The starting design is a nanobody (VHH) modelled against a mostly helical face of an ATP-cone domain-containing protein from Clostridium. All structures and effects on binding here are computed predictions, not measurements.

Target: MVVSKKTGKKEEFDISKVRRSIANAGSDCNIMLTESDLLNVCRMIENTMKAMEKEETSSYEIFGLVVFKLRELNYTEVVHSYIRGALGITK

Starting design: QLQLVESGGGLVQAGGSLRLSCTASGSTQLMGWFRQGPGKEREFVAVIIVDTGLTYYVDSVKGRFTISRDNAKNTLYLQMNSLKSEDTAVYYCAAVSGDEGDAKYWGKGTRVTVSS

Folding the sequences together gives this model.
């Protein structure tokens, strides 16, 4: 699955970027997600994307999936931190 | 360069309602509301993902506040019902540009005062 950019260019979906973004969001709110938790969340996101059966997605569709999966797992503070990071507002 | 202009703030009695507006001068991908109460840090209120319509709210406003967007007017709304004194704050609109990569912008804010 590829991620579309504003230029029409497509990049290969890179789950490691998503994983780092989630880990950074946790660190910013003093919640240390374990390696196991991070892998579990990322696996759930990848599985959801496969089930969608799309050839292409956008970075904000992925953002929405991350928000929902983290909320589903009760990482509420991490969700808030992740949203603040996306909007460029710290604390 | 994206510009965000908020309006709709004012003085209202507890239990009352207000509707905030935020008009964007260009394309957006993500829009949301933050607020800063007296002596407090700025806090997240609500966000909407423009292309899906998906919304998320901080727990303290769920059921009372509704975020929405008019795509034709490129305007974000926050309907605030059952207002409480703790909702007193400056409310800021924030957005990620749709035309400039992930460039991020926020407005000057609009003041909401809830009196008992």
């Amino acid at each position: 699955m590829v991620v579309s950019k504003k230029t029409g260019k497509k990049e290969e979906f890179d789950i490691s970027k998503v994983r780092r973004s989630i880990a950074n969001a946790g660190s910013d709110c003093n919640i240390m997600l374990t390696e196991s938790d991070l892998l579990n969340v990322c696996r759930m996101i990848e599985n959801t994307m496969k089930a969608m059966e799309k050839e292409e997605t956008s970075s904000y569709e992925i953002f929405g999936l991350v928000v929902f999966k983290l909320r589903e797992l009760n990482y509420t503070e991490v969700v808030h931190s992740y949203i603040r990071g996306a909007l460029g507002i710290t604390k | 360069q994206l510009q965000l202009v908020e309006s709709g703030g004012g003085l209202v009695q507890a239990g009352g309602s207000l509707r905030l507006s935020c008009t964007a001068s260009g394309s957006t991908q993500l829009m949301g509301w933050f607020r800063q109460g007296p002596g407090k840090e700025r806090e997240f209120v609500a966000v909407i993902i423009v292309d899906t319509g998906l919304t998320y709210y901080v727990d303290s406003v769920k059921g009372r506040f509704t975020i929405s967007r008019d795509n034709a007017k490129n305007t974000l709304y926050l309907q605030m019902n059952s207002l409480k004194s703790e909702d007193t704050a400056v409310y800021y609109c924030a957005a990620v540009s749709g035309d400039e990569g992930d460039a991020k912008y926020w407005g000057k804010g609009t003041r909401v005062t809830v009196s008992s």

Numbering runs sequentially along each chain rather than following an antibody scheme. The binder's Leu30, Phe34, Phe44, Val47 and Ile49 cover a largely hydrophobic target surface that includes Tyr60, Phe63, Ile83 and Leu87. Binder Tyr56 lies against target Val67 and its neighbours, while binder Lys104 hydrogen-bonds to the backbone of target Gly85 and Ala86. Each variant is built on the best design so far, called the reference, and compared with it.

Basically, glycine in place of Tyr56 pushes predicted binding downward. The tyrosine rests on target Val67, Arg71, Val79, His80 and Ile83. With glycine the binder cannot be placed reliably, probably because nothing is left to cover that patch. Tyr56 stays.

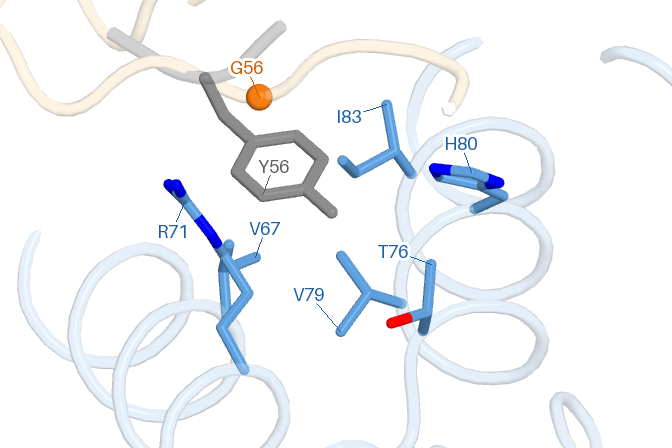
Glycine in place of Tyr56 near target Val67, Arg71 and Ile83, with the old residue gray, the new one orange and the target's residues blue. Dashes in these pictures mark polar contacts in a single prediction; only those that persist from model to model count as bonds in the text.

The variant with phenylalanine in place of Leu30 is compared with the reference, and its predicted binding is worse. Leucine nestles among target Tyr60, Phe63 and Leu87, whereas the variant has no dependable pose. A rigid ring may be too bulky here, and leucine is retained.

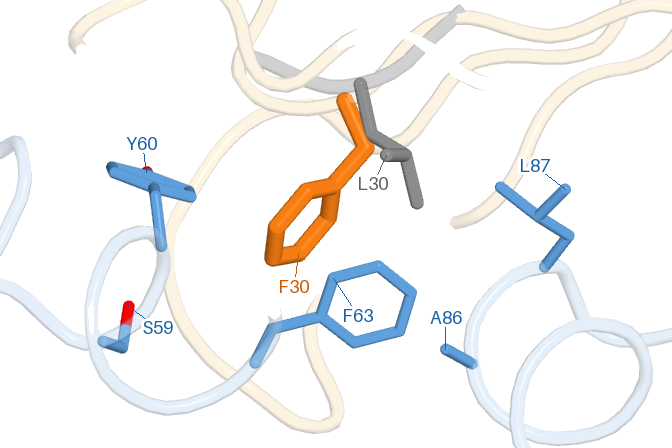
Phenylalanine in place of Leu30, with target Tyr60, Phe63 and Leu87.

Consider tyrosine in place of Ile49, which is expected to worsen binding. Isoleucine touches target Phe63, but with tyrosine the binder's placement is uncertain. The site may lack room for a large ring. The reference is unchanged.

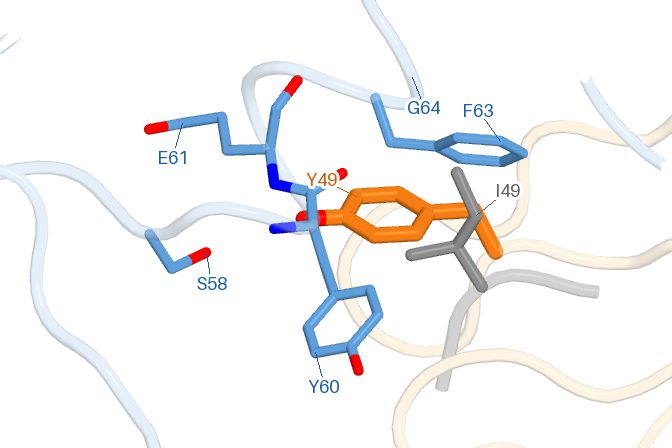
Tyrosine in place of Ile49, with target Tyr60, Phe63 and Gly64.

If we introduce valine in place of Gln29 and methionine in place of Leu54, predicted binding holds about steady. Valine keeps the contact with target Tyr60 and adds Lys6. Methionine reaches target Gly64, Val67 and Phe68, where leucine has no consistent partner. The added contacts bring no clear net benefit, and neither replacement is kept.

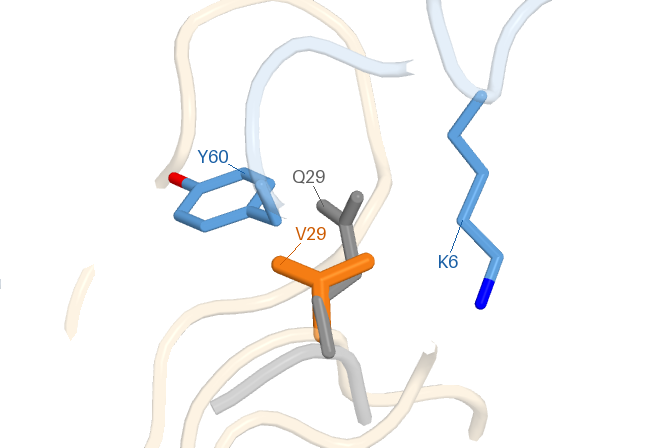
Valine in place of Gln29, with target Lys6 and Tyr60.

The variant with phenylalanine in place of Leu54 is predicted to bind more tightly than the reference. Unlike leucine, the ring settles on target Gly64 and Val67, plausibly using the open helix surface that a glycine leaves. Binder Ile49 also gains target Tyr60, though the binder's Tyr56 and Lys104 lose target His80 and Gly85, respectively. Phe54 is carried forward.

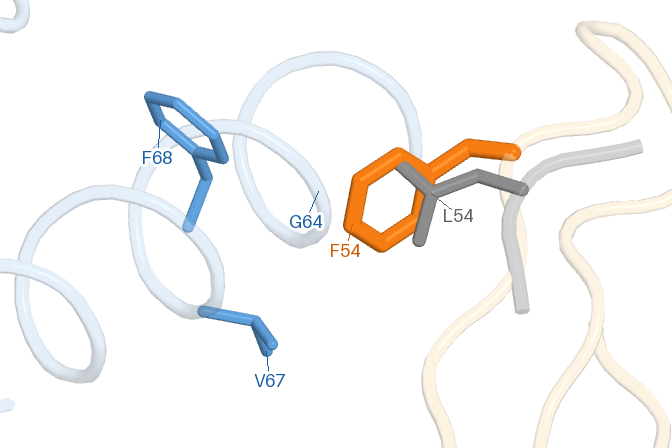
Phenylalanine in place of Leu54, with target Gly64, Val67 and Phe68.

Tryptophan in place of Gln29 pushes predicted binding sharply downward. In the reference, glutamine lies against target Lys6 and Tyr60. The variant yields no trustworthy pose, perhaps because the indole is too large for that spot, and it is dropped.

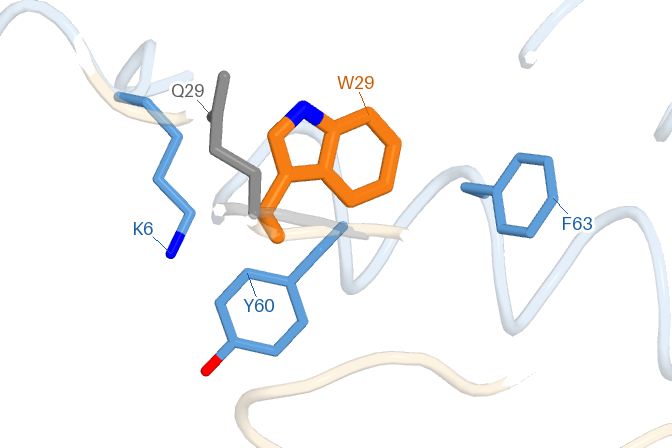
Tryptophan in place of Gln29, with target Lys6, Tyr60 and Phe63.

Set against the reference, the variant with aspartate in place of Gly101 has better computed binding. Glycine only grazes target Thr7, while aspartate forms a salt bridge with target Lys5. This charge pairing likely explains the gain, and Asp101 joins the reference.

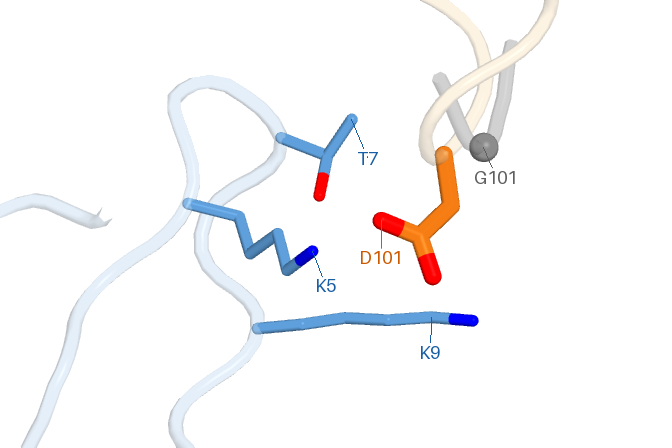
Aspartate in place of Gly101, with target Lys5, Thr7 and Lys9.

Consider proline in place of Leu30 with valine in place of Ile49, a pair predicted to weaken binding. Proline loses leucine's hold on target Tyr60, Phe63 and Leu87, and position 49 trades target Tyr60 and Phe63 for Gly64. The binder shifts, and its Phe34 leaves target Arg84. Lost hydrophobic packing is a plausible cause, though the two effects cannot be separated. Neither replacement is kept.

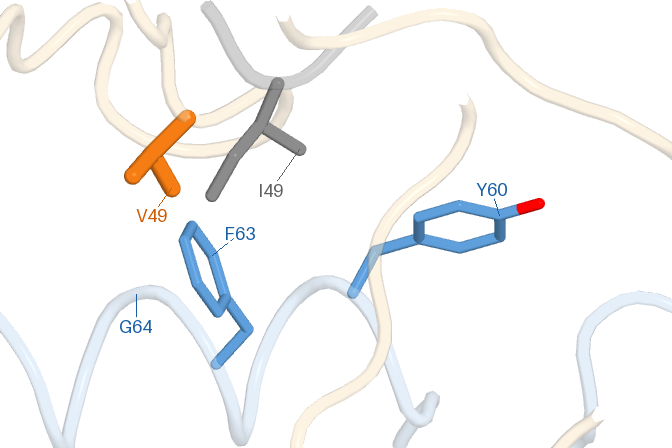
Valine in place of Ile49, with target Tyr60, Phe63 and Gly64.

If we put proline in place of Glu100, the prediction is looser binding. Glutamate merely brushes target Thr7, and proline gains contact with target Ser59 and Tyr60. However, binder Asp101 and Asp102 both lose their salt bridges to target Lys5, suggesting that proline reshapes the loop at their expense. Glu100 stays.

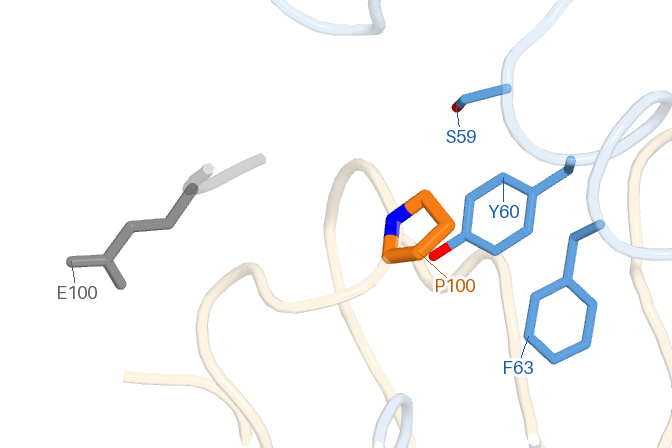
Proline in place of Glu100 near target Ser59 and Tyr60, with the old binder laid onto the new pose.

The variant with methionine in place of Leu30 and phenylalanine in place of Val47 is expected to bind less tightly than the reference. Methionine keeps leucine's partners, and position 47 extends from target Ile83 to Phe63 and Val67 as well. Meanwhile, binder Phe44, Ile49 and Phe54 lose target His80, Phe63 and Val67, respectively. Either replacement could be responsible, and both are set aside.

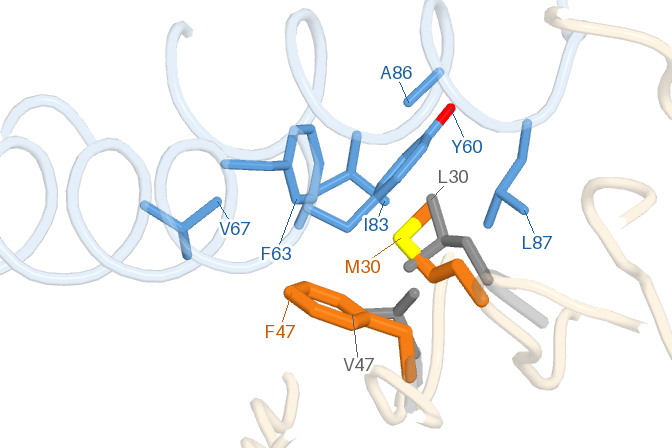
Methionine in place of Leu30 and phenylalanine in place of Val47, with target Tyr60, Phe63, Val67, Ile83 and Leu87.

Together, methionine in place of Gln29 and valine in place of Tyr56 drive predicted binding far downward. The glutamine hydrogen-bonds to the backbone of target Lys6, and the tyrosine spans target Val67, Arg71, Val79 and Ile83. No reliable pose emerges, so disruption at either site may contribute. The reference stands.

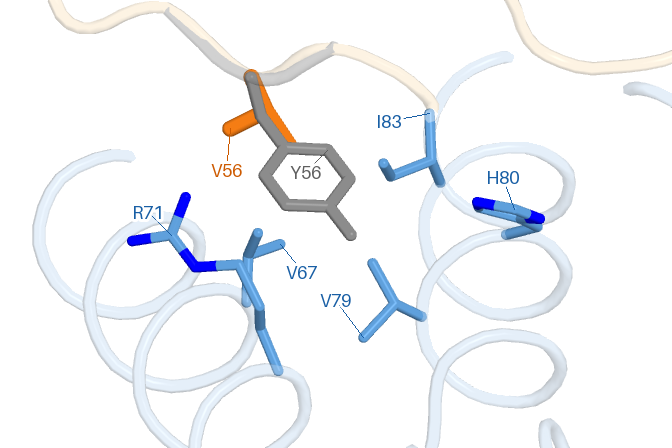
Valine in place of Tyr56 near target Val67, Arg71 and Ile83, with the variant laid onto the earlier design's pose.

The variant with phenylalanine in place of Tyr56 is weighed against the reference, and its modelled binding is worse. Both rings touch the same target residues, so the contacts do not explain the decline. The hydroxyl appears to matter, and tyrosine remains.

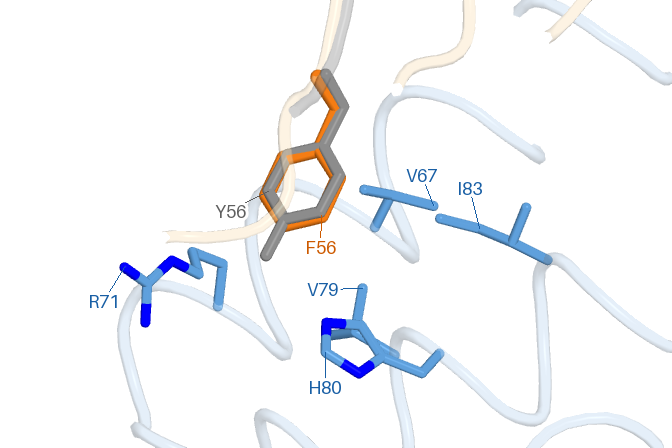
Phenylalanine in place of Tyr56, with target Val67, Arg71, Val79 and Ile83.

Consider leucine in place of Ile49 and aspartate in place of Gly98, which together worsen predicted binding. Leucine still meets target Tyr60 and Phe63, while aspartate, like glycine, only skims target Lys6 and forms no salt bridge. The backbone of binder Thr28 loses its hydrogen bond to that lysine, which may contribute. Neither replacement is adopted.

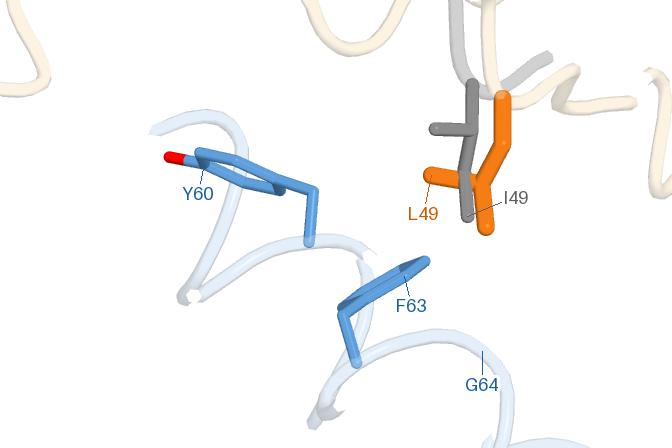
Leucine in place of Ile49, with target Tyr60, Phe63 and Gly64.

If we introduce tyrosine in place of Asp102, we see much looser predicted binding. Aspartate forms a salt bridge with target Lys5, which a neutral ring cannot do, and the variant has no convincing pose. Lost charge, added bulk or both could be the cause. Asp102 stays.

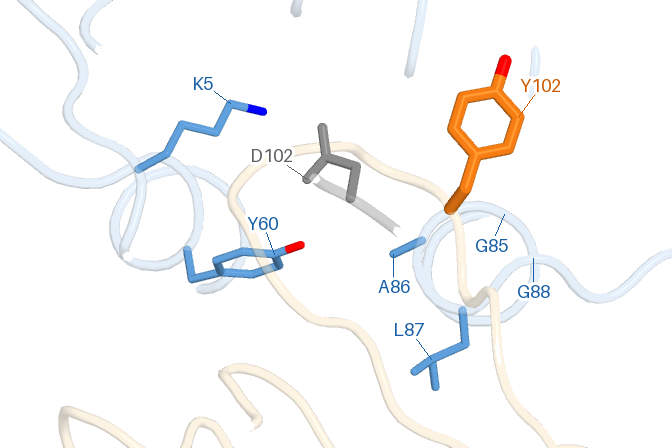
Tyrosine in place of Asp102 near target Lys5, Tyr60 and Leu87, with the variant laid onto the earlier design's pose.

The variant with glutamate in place of Gln29 and tyrosine in place of Val47 is predicted to bind far more tightly than the reference. Glutamate keeps glutamine's contacts with target Lys6 and Tyr60 and brings a negative charge near the lysine. Tyrosine keeps valine's contact with target Ile83 and adds Phe63 and Val67. Binder Val96 gains target Tyr60, and binder Lys104 regains its hydrogen bond to target Gly85.

The earlier variant with phenylalanine at 47 shows the same ring contacts and the same losses at binder Phe44, Ile49 and Phe54, so ring packing alone does not explain the difference. The hydroxyl, the new charge or keeping Leu30 could each matter. Both replacements are carried forward, with neither credited alone.

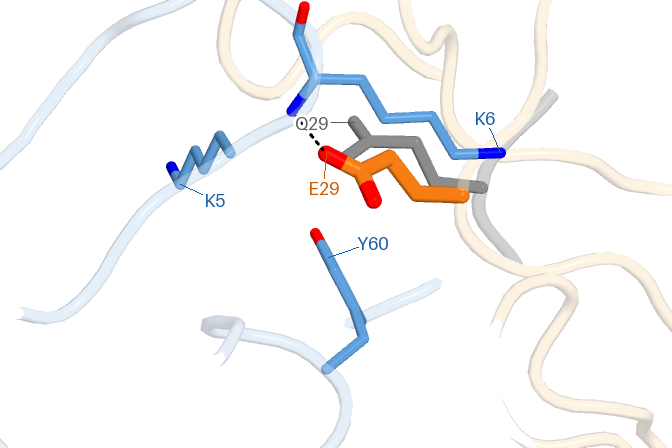
Glutamate in place of Gln29, with target Lys5, Lys6 and Tyr60.

Basically, arginine in place of Tyr47 with leucine in place of Ile49 sends predicted binding steeply downward. The original pair covers target Tyr60, Phe63, Val67 and Ile83, while the variant cannot be positioned with confidence. Burying a charge on that surface is probably costly, though leucine may share the blame. Both are discarded.

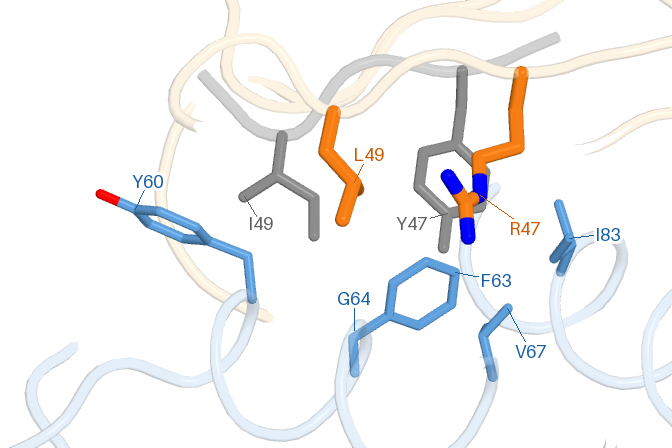
Arginine in place of Tyr47 and leucine in place of Ile49, with target Tyr60, Phe63, Val67 and Ile83.

The variant with valine in place of Ile49 is compared with the reference, and its computed binding is worse. Both side chains touch target Tyr60, so the contacts offer no explanation, although the smaller valine may fill the space less well. Ile49 is retained.

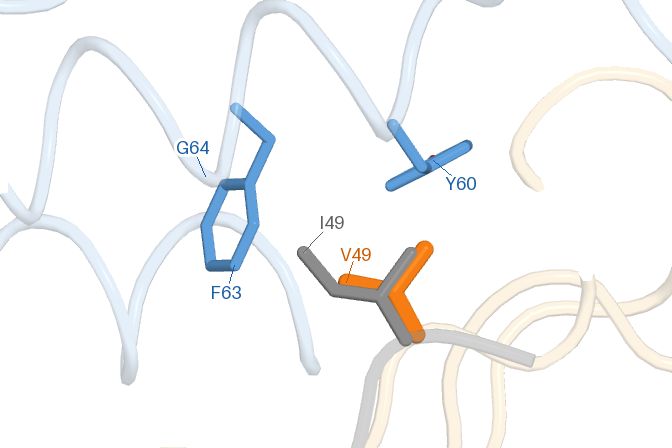
Valine in place of Ile49, with target Tyr60, Phe63 and Gly64.

The best design overall carries Glu29, Tyr47, Phe54 and Asp101. Its interface is modelled with confidence, and it is predicted to bind far better than the start.

Final design: QLQLVESGGGLVQAGGSLRLSCTASGSTELMGWFRQGPGKEREFVAYIIVDTGFTYYVDSVKGRFTISRDNAKNTLYLQMNSLKSEDTAVYYCAAVSGDEDDAKYWGKGTRVTVSS

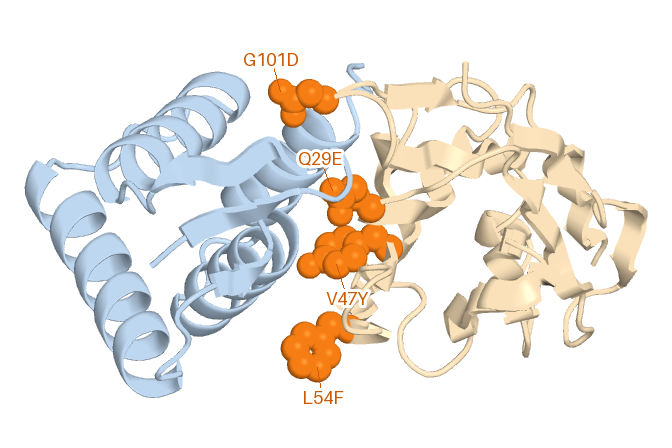
The whole final complex, with the target pale blue, the binder pale orange and the side chains that differ from the start as orange spheres.

Against this target, the predictions favor a closely fitted hydrophobic centre with acidic residues at its edge. In the centre, binder Leu30 and Ile49 meet the target's Tyr60 region, binder Tyr47 and Tyr56 cover target Phe63, Val67, Val79 and Ile83, and binder Phe34 and Lys104 hold the stretch around target Leu87. Phenylalanine is preferred to leucine at binder position 54, although it has no steady contact in the final model. At the edge, binder Asp101 pairs with target Lys5 and Lys9, and binder Asp102 with Lys5. Binder Glu29, tried only alongside Tyr47, sits against target Lys6.

The predictions disfavor the bulky aromatics tried at binder positions 29, 30, 49 and 102, shortening Ile49, removing the ring or hydroxyl of Tyr56, and proline at 100. Proline at 30 and arginine at 47 also look unfavorable, on evidence from paired replacements only.